# Mutations in a helical minibinder against an anti-sigma factor antagonist

The starting design was a 67-residue minibinder that laid two helices against a largely helical face of its target, an anti-sigma factor antagonist.

Target sequence: MLAPTHDDSDNKNQQFPTPDNPVEGNVVHLTGILDVRSVGDVRQTLNRVIDSSDGDVIVDLEEVDAVDASGLGLLVAAHRRTQILGRQLVLWHPVPSVVRILAVTRLHRILHVERNPLPISA

Starting binder sequence: SDDDDDEELVERFEREFARVAERLLRPARSGDADSERALRRLLRQLISIMRRFARAVDRRRRRRRRR

In silico complex, binder last:
């Protein structure tokens, strides 16, 4: 039964907004696969968070299953942009496969990763 | 529109970065000095790409912050 809820405060959110990139102040919750198909939407979300907050920007990777080279580019671009503003981008709770990709590319030396107690922490 | 220009800069960086990062993610002939040297070369390329991007972003940021 589709009761039409009238007003929606969503302005022109991206696309029939799924909560794929929910935002809580300075925290961006990502899901799924971070690749060429998703980086555009994620970039727009990060821009919004950067504009609307002042502290560190936290990217929650707990529900991100995979990151490819395009996703890495997105994360590094965001890192550089926040760094220039004197702020920090924090990668929160990456799953082991993502941690391994960061280690293989040596990006774990550049990006700030907040680890929980993972058995493969470097 | 200013955001559109920044977005184009970011997308170009992402493509350049991905092209090099993809080579880092491929299985390579491992275990020898040639493989380690190739890895360092790719990492230096990533660093160079990142530095050019940071400079470009900083220049655009300065123009937008004219007070």
């Amino acid at each position: 039964m589709l009761a039409p809820t009238h007003d929606d405060s969503d302005n022109k959110n991206q696309q029939f907004p799924t909560p794929d990139n929910p935002v809580e102040g300075n925290v961006v919750h990502l899901t799924g696969i971070l690749d060429v198909r998703s980086v555009g939407d994620v970039r727009q979300t990060l821009n919004r968070v950067i504009d609307s907050s002042d502290g560190d920007v936290i990217v929650d990777l707990e529900e991100v299953d995979a990151v490819d080279a395009s996703g890495l580019g997105l994360l590094v671009a965001a890192h550089r942009r926040t760094q220039i503003l004197g702020r920090q981008l924090v990668l929160w709770h990456p799953v082991p496969s993502v941690v391994r990709i960061l280690a293989v590319t040596r990006l774990h030396r550049i990006l700030h990763v907040e680890r929980n107690p993972l058995p493969i922490s470097a | 529109s200013d955001d559109d220009d920044d977005e184009e800069l970011v997308e170009r960086f992402e493509r350049e970065f991905a092209r090099v990062a993809e080579r880092l993610l491929r299985p390579a002939r491992s275990g020898d000095a040639d493989s380690e040297r190739a890895l360092r070369r790719l990492l230096r390329q990533l660093i160079s790409i990142m530095r050019r991007f940071a400079r470009a972003v900083d220049r655009r940021r300065r123009r937008r912050r004219r007070r």

On the binder's first helix, V10, E11 and E14 met target R43, both glutamates forming salt bridges. F13 and F17 covered a nonpolar patch around target V76, while A18, L24 and L25 extended the interface to target A69, V104 and T105. On the second helix, L43 lay against target R106, M50 against V76 and I110, F53 against A77, R80 and R81, and V57 and R61 against I84.

Nothing was tested experimentally; all structures and changes in binding are model predictions. Mutations are in the binder, and each mutant was compared with its parent, the best design up to that point.

## E14->V/L24->K

Predicted affinity fell with E14->V/L24->K. Binder E14 had paired with target R43 and rested against G73 and L74, while L24 had contacted target T105. Valine cannot form that salt bridge, and lysine brings charge to a nonpolar contact. Either could have mattered, but the mutant could not be placed reliably on the target.

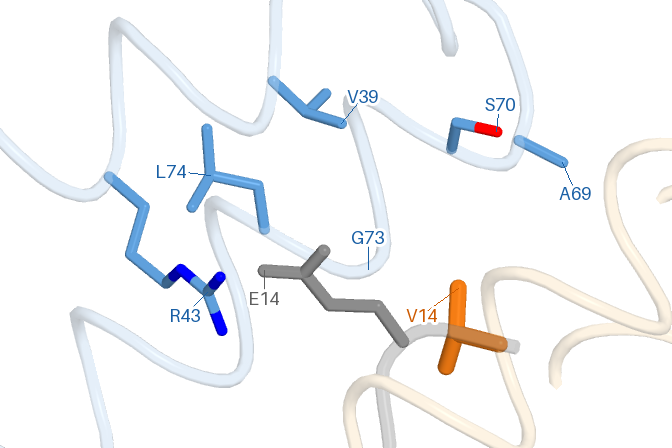
E14->V near target R43, G73 and L74, with the old side chain in gray, the new one in orange and target residues in blue. Only one of the repeated predictions is pictured each time, with dashes for its possible hydrogen bonds; some don't hold up in repeat predictions, and the text doesn't count them.

## E22->D/L43->P

The E22->D/L43->P mutant was predicted to bind worse. Binder E22 had only grazed target A69, whereas L43 had lain against target R106. Proline tends to disrupt helices, making it the likelier cause, although the new binding geometry was too uncertain to confirm this.

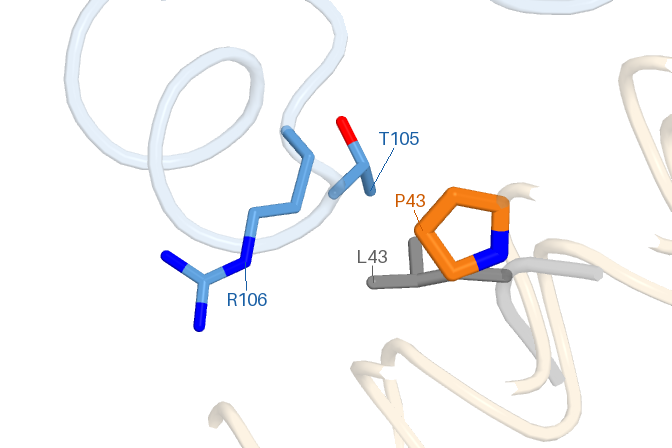
L43->P beside target T105 and R106.

## L25->N/L43->V

L25->N/L43->V gave a predicted loss. Binder L25 had contacted target A69, V104 and T105, a surface that a small polar amide would probably cover poorly. Valine also has less reach toward target R106 than leucine. No dependable model of the complex emerged, so these explanations remain inferences.

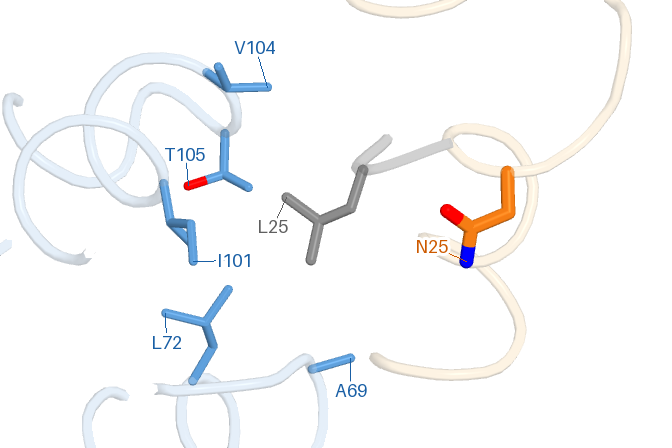
L25->N overlaid on the parent's pose, near target A69, V104 and T105.

## E14->K/V57->L

With E14->K/V57->L, predicted binding was essentially unchanged, and the parent was kept. Lysine replaced the binder's salt-bridge partner for target R43 with a like charge, while leucine enlarged the side chain facing target I84. Opposing effects may have cancelled, but the mutant's placement was uncertain.

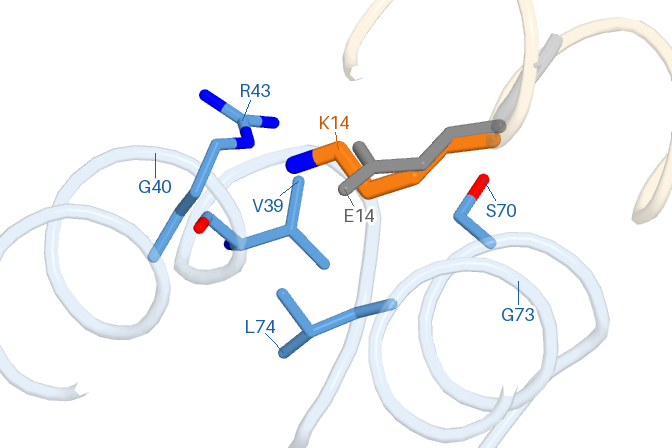
E14->K overlaid on the parent's pose, near target R43, G73 and L74.

## L24->Y/L39->I

Predicted binding was weaker for L24->Y/L39->I. Binder L24 had rested on target T105, and L39 had only skimmed target R106. A bulky ring or a β-branched side chain may have fitted this edge poorly, though the model found no convincing arrangement to test either idea.

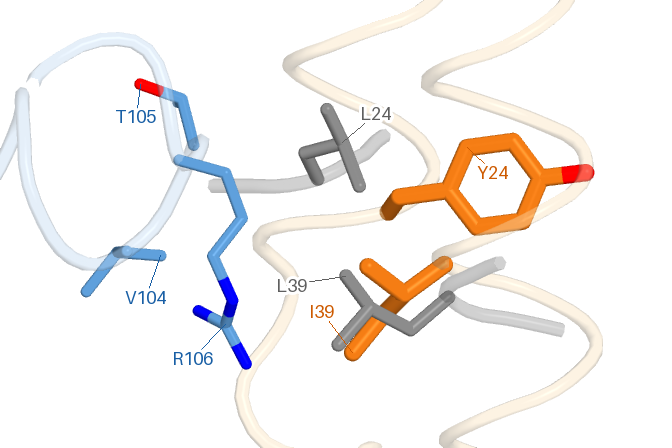
L24->Y and L39->I overlaid on the parent's pose, beside target V104, T105 and R106.

## D3->K/V57->L

D3->K/V57->L produced a large predicted gain and became the parent. Binder position 3 had no persistent target contact before or after, and L57 met target I84 as valine had. Elsewhere, target T105 gained contact with binder L43 and lost it with L25.

Leucine reaches farther than valine and favors helices more, which may have improved the fit beside target I84. Lysine may have eased repulsion within the binder's acidic N-terminus. Neither mutation was tried alone, and the modest contact changes did not explain the size of the gain.

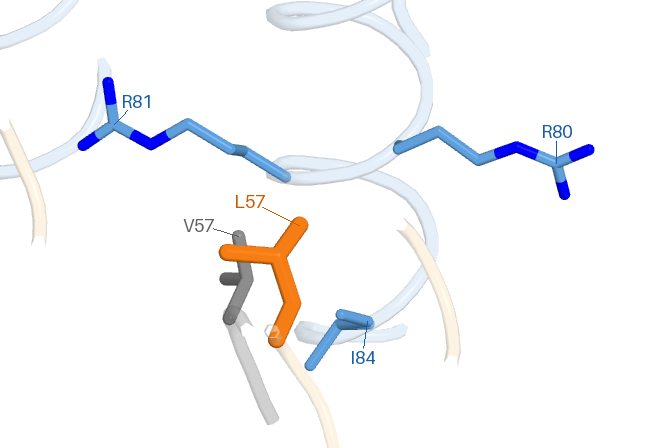
V57->L beside target R80, R81 and I84.

## M50->E/F53->E/L57->W

Predicted affinity fell sharply with M50->E/F53->E/L57->W. Binder M50 had contacted target V76, L107 and I110, F53 had covered A77 and R80, and L57 had met I84. Burying carboxylates against these largely nonpolar surfaces would be costly, even with arginines nearby, and tryptophan may have been too bulky. The mutant had no well-defined position on the target.

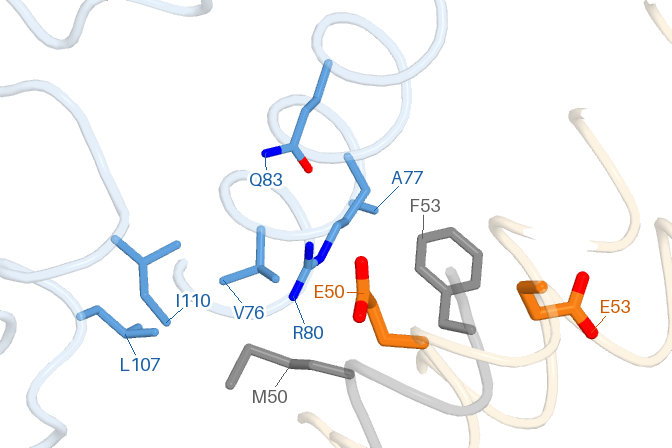
M50->E and F53->E overlaid on the parent's pose, near target V76, A77, R80, L107 and I110.

## D6->I/V10->Q

The D6->I/V10->Q mutant was predicted to bind better and was carried forward. In the parent, binder V10 had only brushed target R43, A77 and R81. Q10 settled against the first two and hydrogen-bonded to target N47 and R81, while I6 lightly touched R81 where aspartate had made no lasting contact. Glutamine's length and amide plausibly suited this polar rim, although its contribution was not isolated.

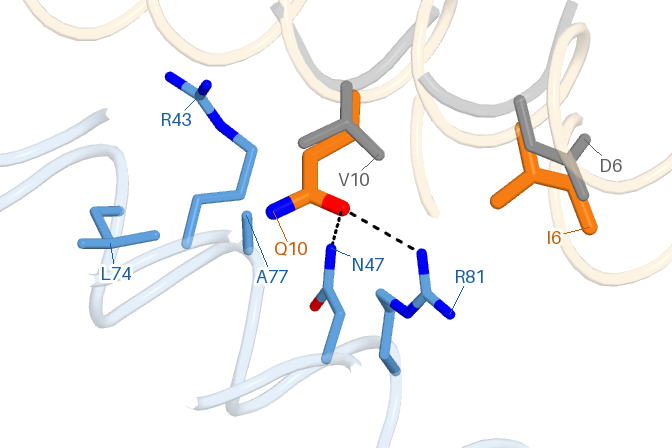
V10->Q and D6->I near target R43, N47, A77 and R81.

## P27->V/L43->R/D58->L

Predicted affinity rose with P27->V/L43->R/D58->L, making it the new parent. Binder L43 had contacted target T105 and R106. The arginine replacing it stayed against R106, despite their like charges, and hydrogen-bonded to the backbone of target V104. Binder L58 added a nonpolar contact with target I84 that aspartate had lacked. Binder L24 also reached target V104, while L25 left A69.

Position 27 remained off the interface, though removing proline may have steadied the first helix. Any of these mutations could have contributed.

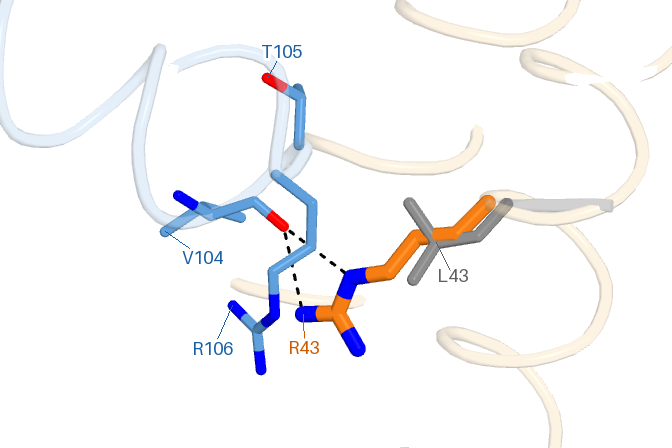
L43->R beside target V104, T105 and R106.

## D2->A/E11->L/F53->L

D2->A/E11->L/F53->L left predicted affinity about level and was not adopted. Binder position 2 stayed clear of the target. L11 lay against target R43 like E11, which no longer formed a salt bridge in this parent, and L53 retained phenylalanine's contacts with target A77 and R80. A new backbone hydrogen bond between binder M50 and target R80, and contact between binder R61 and target L85, brought no evident net benefit.

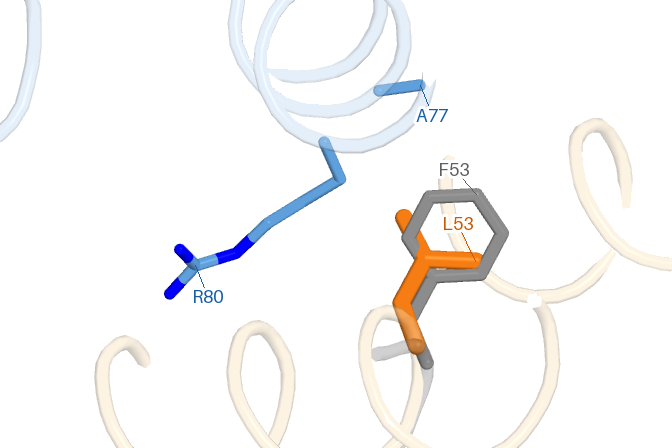
F53->L beside target A77 and R80.

## D4->A/A18->G/A33->P

No clear change in binding was predicted for D4->A/A18->G/A33->P, so the parent stood. Binder position 4 and loop position 33 had no stable target contacts in either form. Removing the methyl group of binder A18 loosened its contact with target A69, which apparently contributed little.

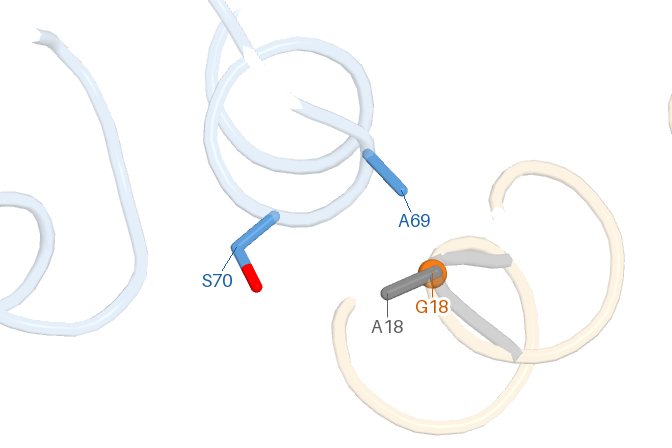
A18->G beside target A69 and S70.

## Q10->S/F17->H

Q10->S/F17->H led to a predicted loss. Binder S10 only grazed target R81, giving up glutamine's hydrogen bonds and its contacts with target R43 and A77. H17 still met target L72 and G73 but lost V76 and L107, as might be expected of a smaller, more polar ring. A new contact between binder E14 and target A77 evidently did not compensate.

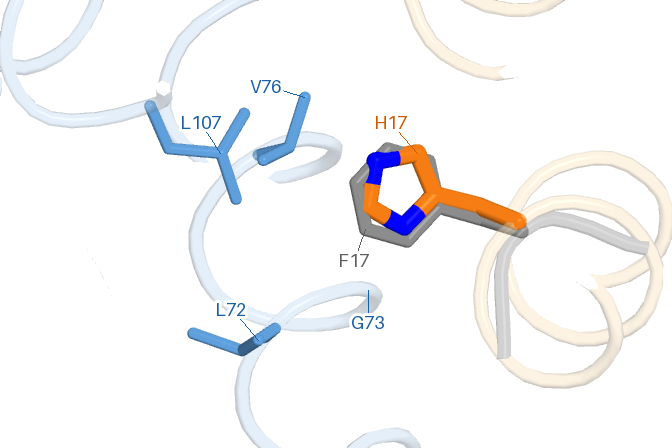
F17->H near target L72, G73, V76 and L107.

## E7->D/E22->A/F53->L

The E7->D/E22->A/F53->L mutant was predicted to bind about as well as the parent, which was retained. Binder D7 formed a salt bridge with target R81 that glutamate had not, but exposed ion pairs often add little in water. A22, like E22, only skimmed target A69. L53 again held target A77 and R80, suggesting that this site did not require an aromatic ring.

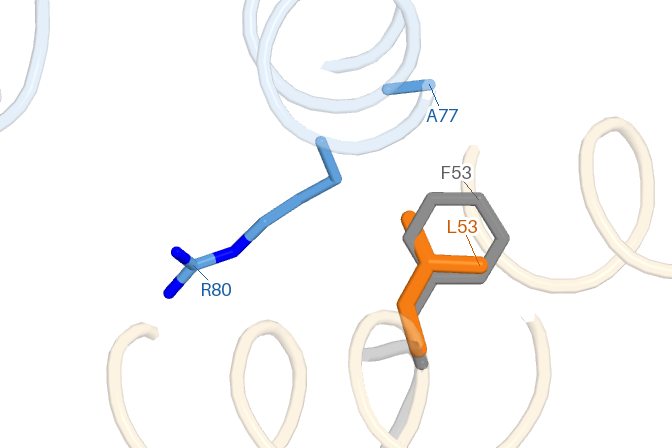
F53->L next to target A77 and R80.

## L25->I/L46->F/L58->A

Predicted binding was weaker with L25->I/L46->F/L58->A. Binder I25 kept leucine's contact with target I101 and added T105, while F46 touched T105 as faintly as L46 had. A58 no longer reached target I84, and binder M50 lost target L107. These lost nonpolar contacts may have outweighed the added one.

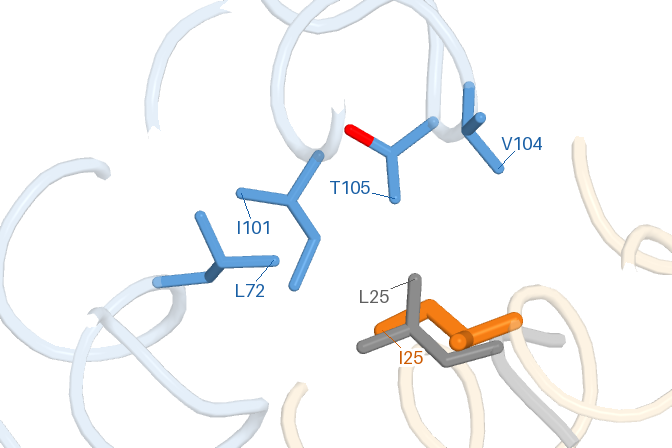
L25->I near target I101, V104 and T105.

## A18->M/L46->Q/F53->H

A large predicted loss followed A18->M/L46->Q/F53->H. Binder M18 extended from target A69 to S70, and Q46 replaced a faint contact with a hydrogen bond to the backbone of target T105. However, H53 only brushed target A77 and R80, and binder M50 again lost target L107. Greater polarity at positions 46 and 53 may have loosened the second helix, though crowding by M18 could not be excluded.

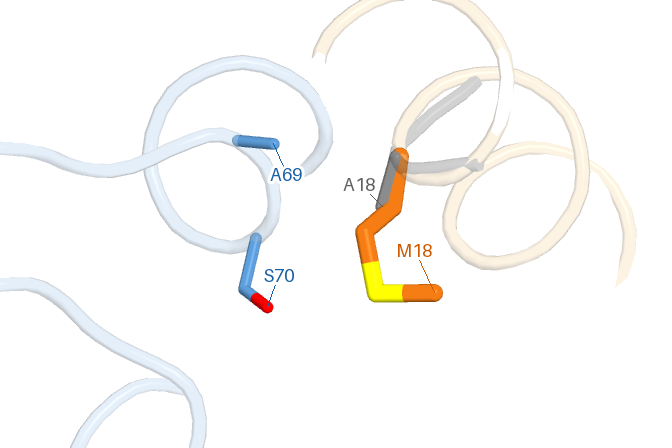
A18->M beside target A69 and S70.

## E11->L/A18->G

For E11->L/A18->G, predicted affinity held steady, and the parent remained. Binder L11 preserved the contact with target R43, while G18 again barely reached target A69. Both positions appeared tolerant of these substitutions.

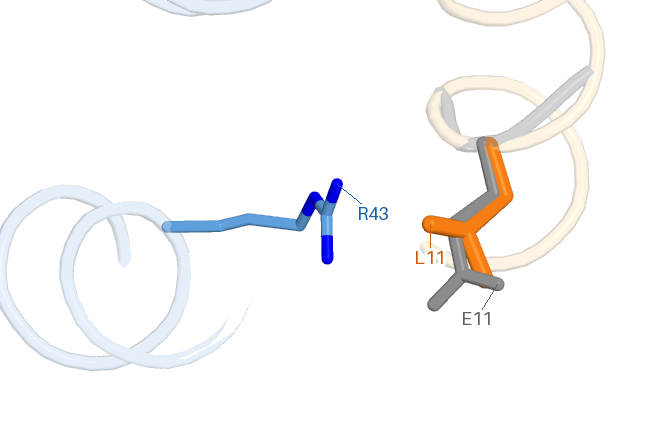
E11->L beside target R43.

## The final design and the target's preferences

The best design carried D3->K/D6->I/V10->Q/P27->V/L43->R/V57->L/D58->L. Its predicted binding was far stronger than that of the starting design, and its interface was modelled with confidence.

Final binder sequence: SDKDDIEELQERFEREFARVAERLLRVARSGDADSERALRRLRRQLISIMRRFARALLRRRRRRRRR

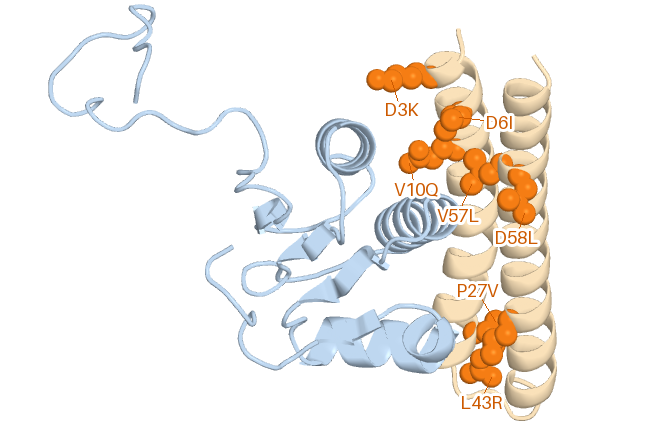
The final complex, with the target in pale blue, the binder in pale orange and side chains that differ from the start as orange spheres.

Because mutations came in groups, the preferences of single positions are inferred. The predictions favored a nonpolar center, with binder F13, F17 and M50 covering target V76 and its neighbors, and phenylalanine or leucine at position 53 against target A77 and R80. They also favored leucines at binder positions 57 and 58 around target I84, and at 24 and 25 beside target I101, V104 and T105.

At the rim, the favored polar side chains were long enough to reach specific partners: binder Q10 to target N47 and R81, binder E14 to target R43, and binder R43 to the backbone of target V104. Binder position 11 tolerated leucine, and position 18 tolerated glycine.

The predictions argued against charged or polar replacements at binder positions 17, 50 and 53, shorter side chains at 10 and 58, and proline within the second helix. An extra hydrogen bond or salt bridge did not ensure a predicted gain, particularly when nonpolar contact was lost alongside it.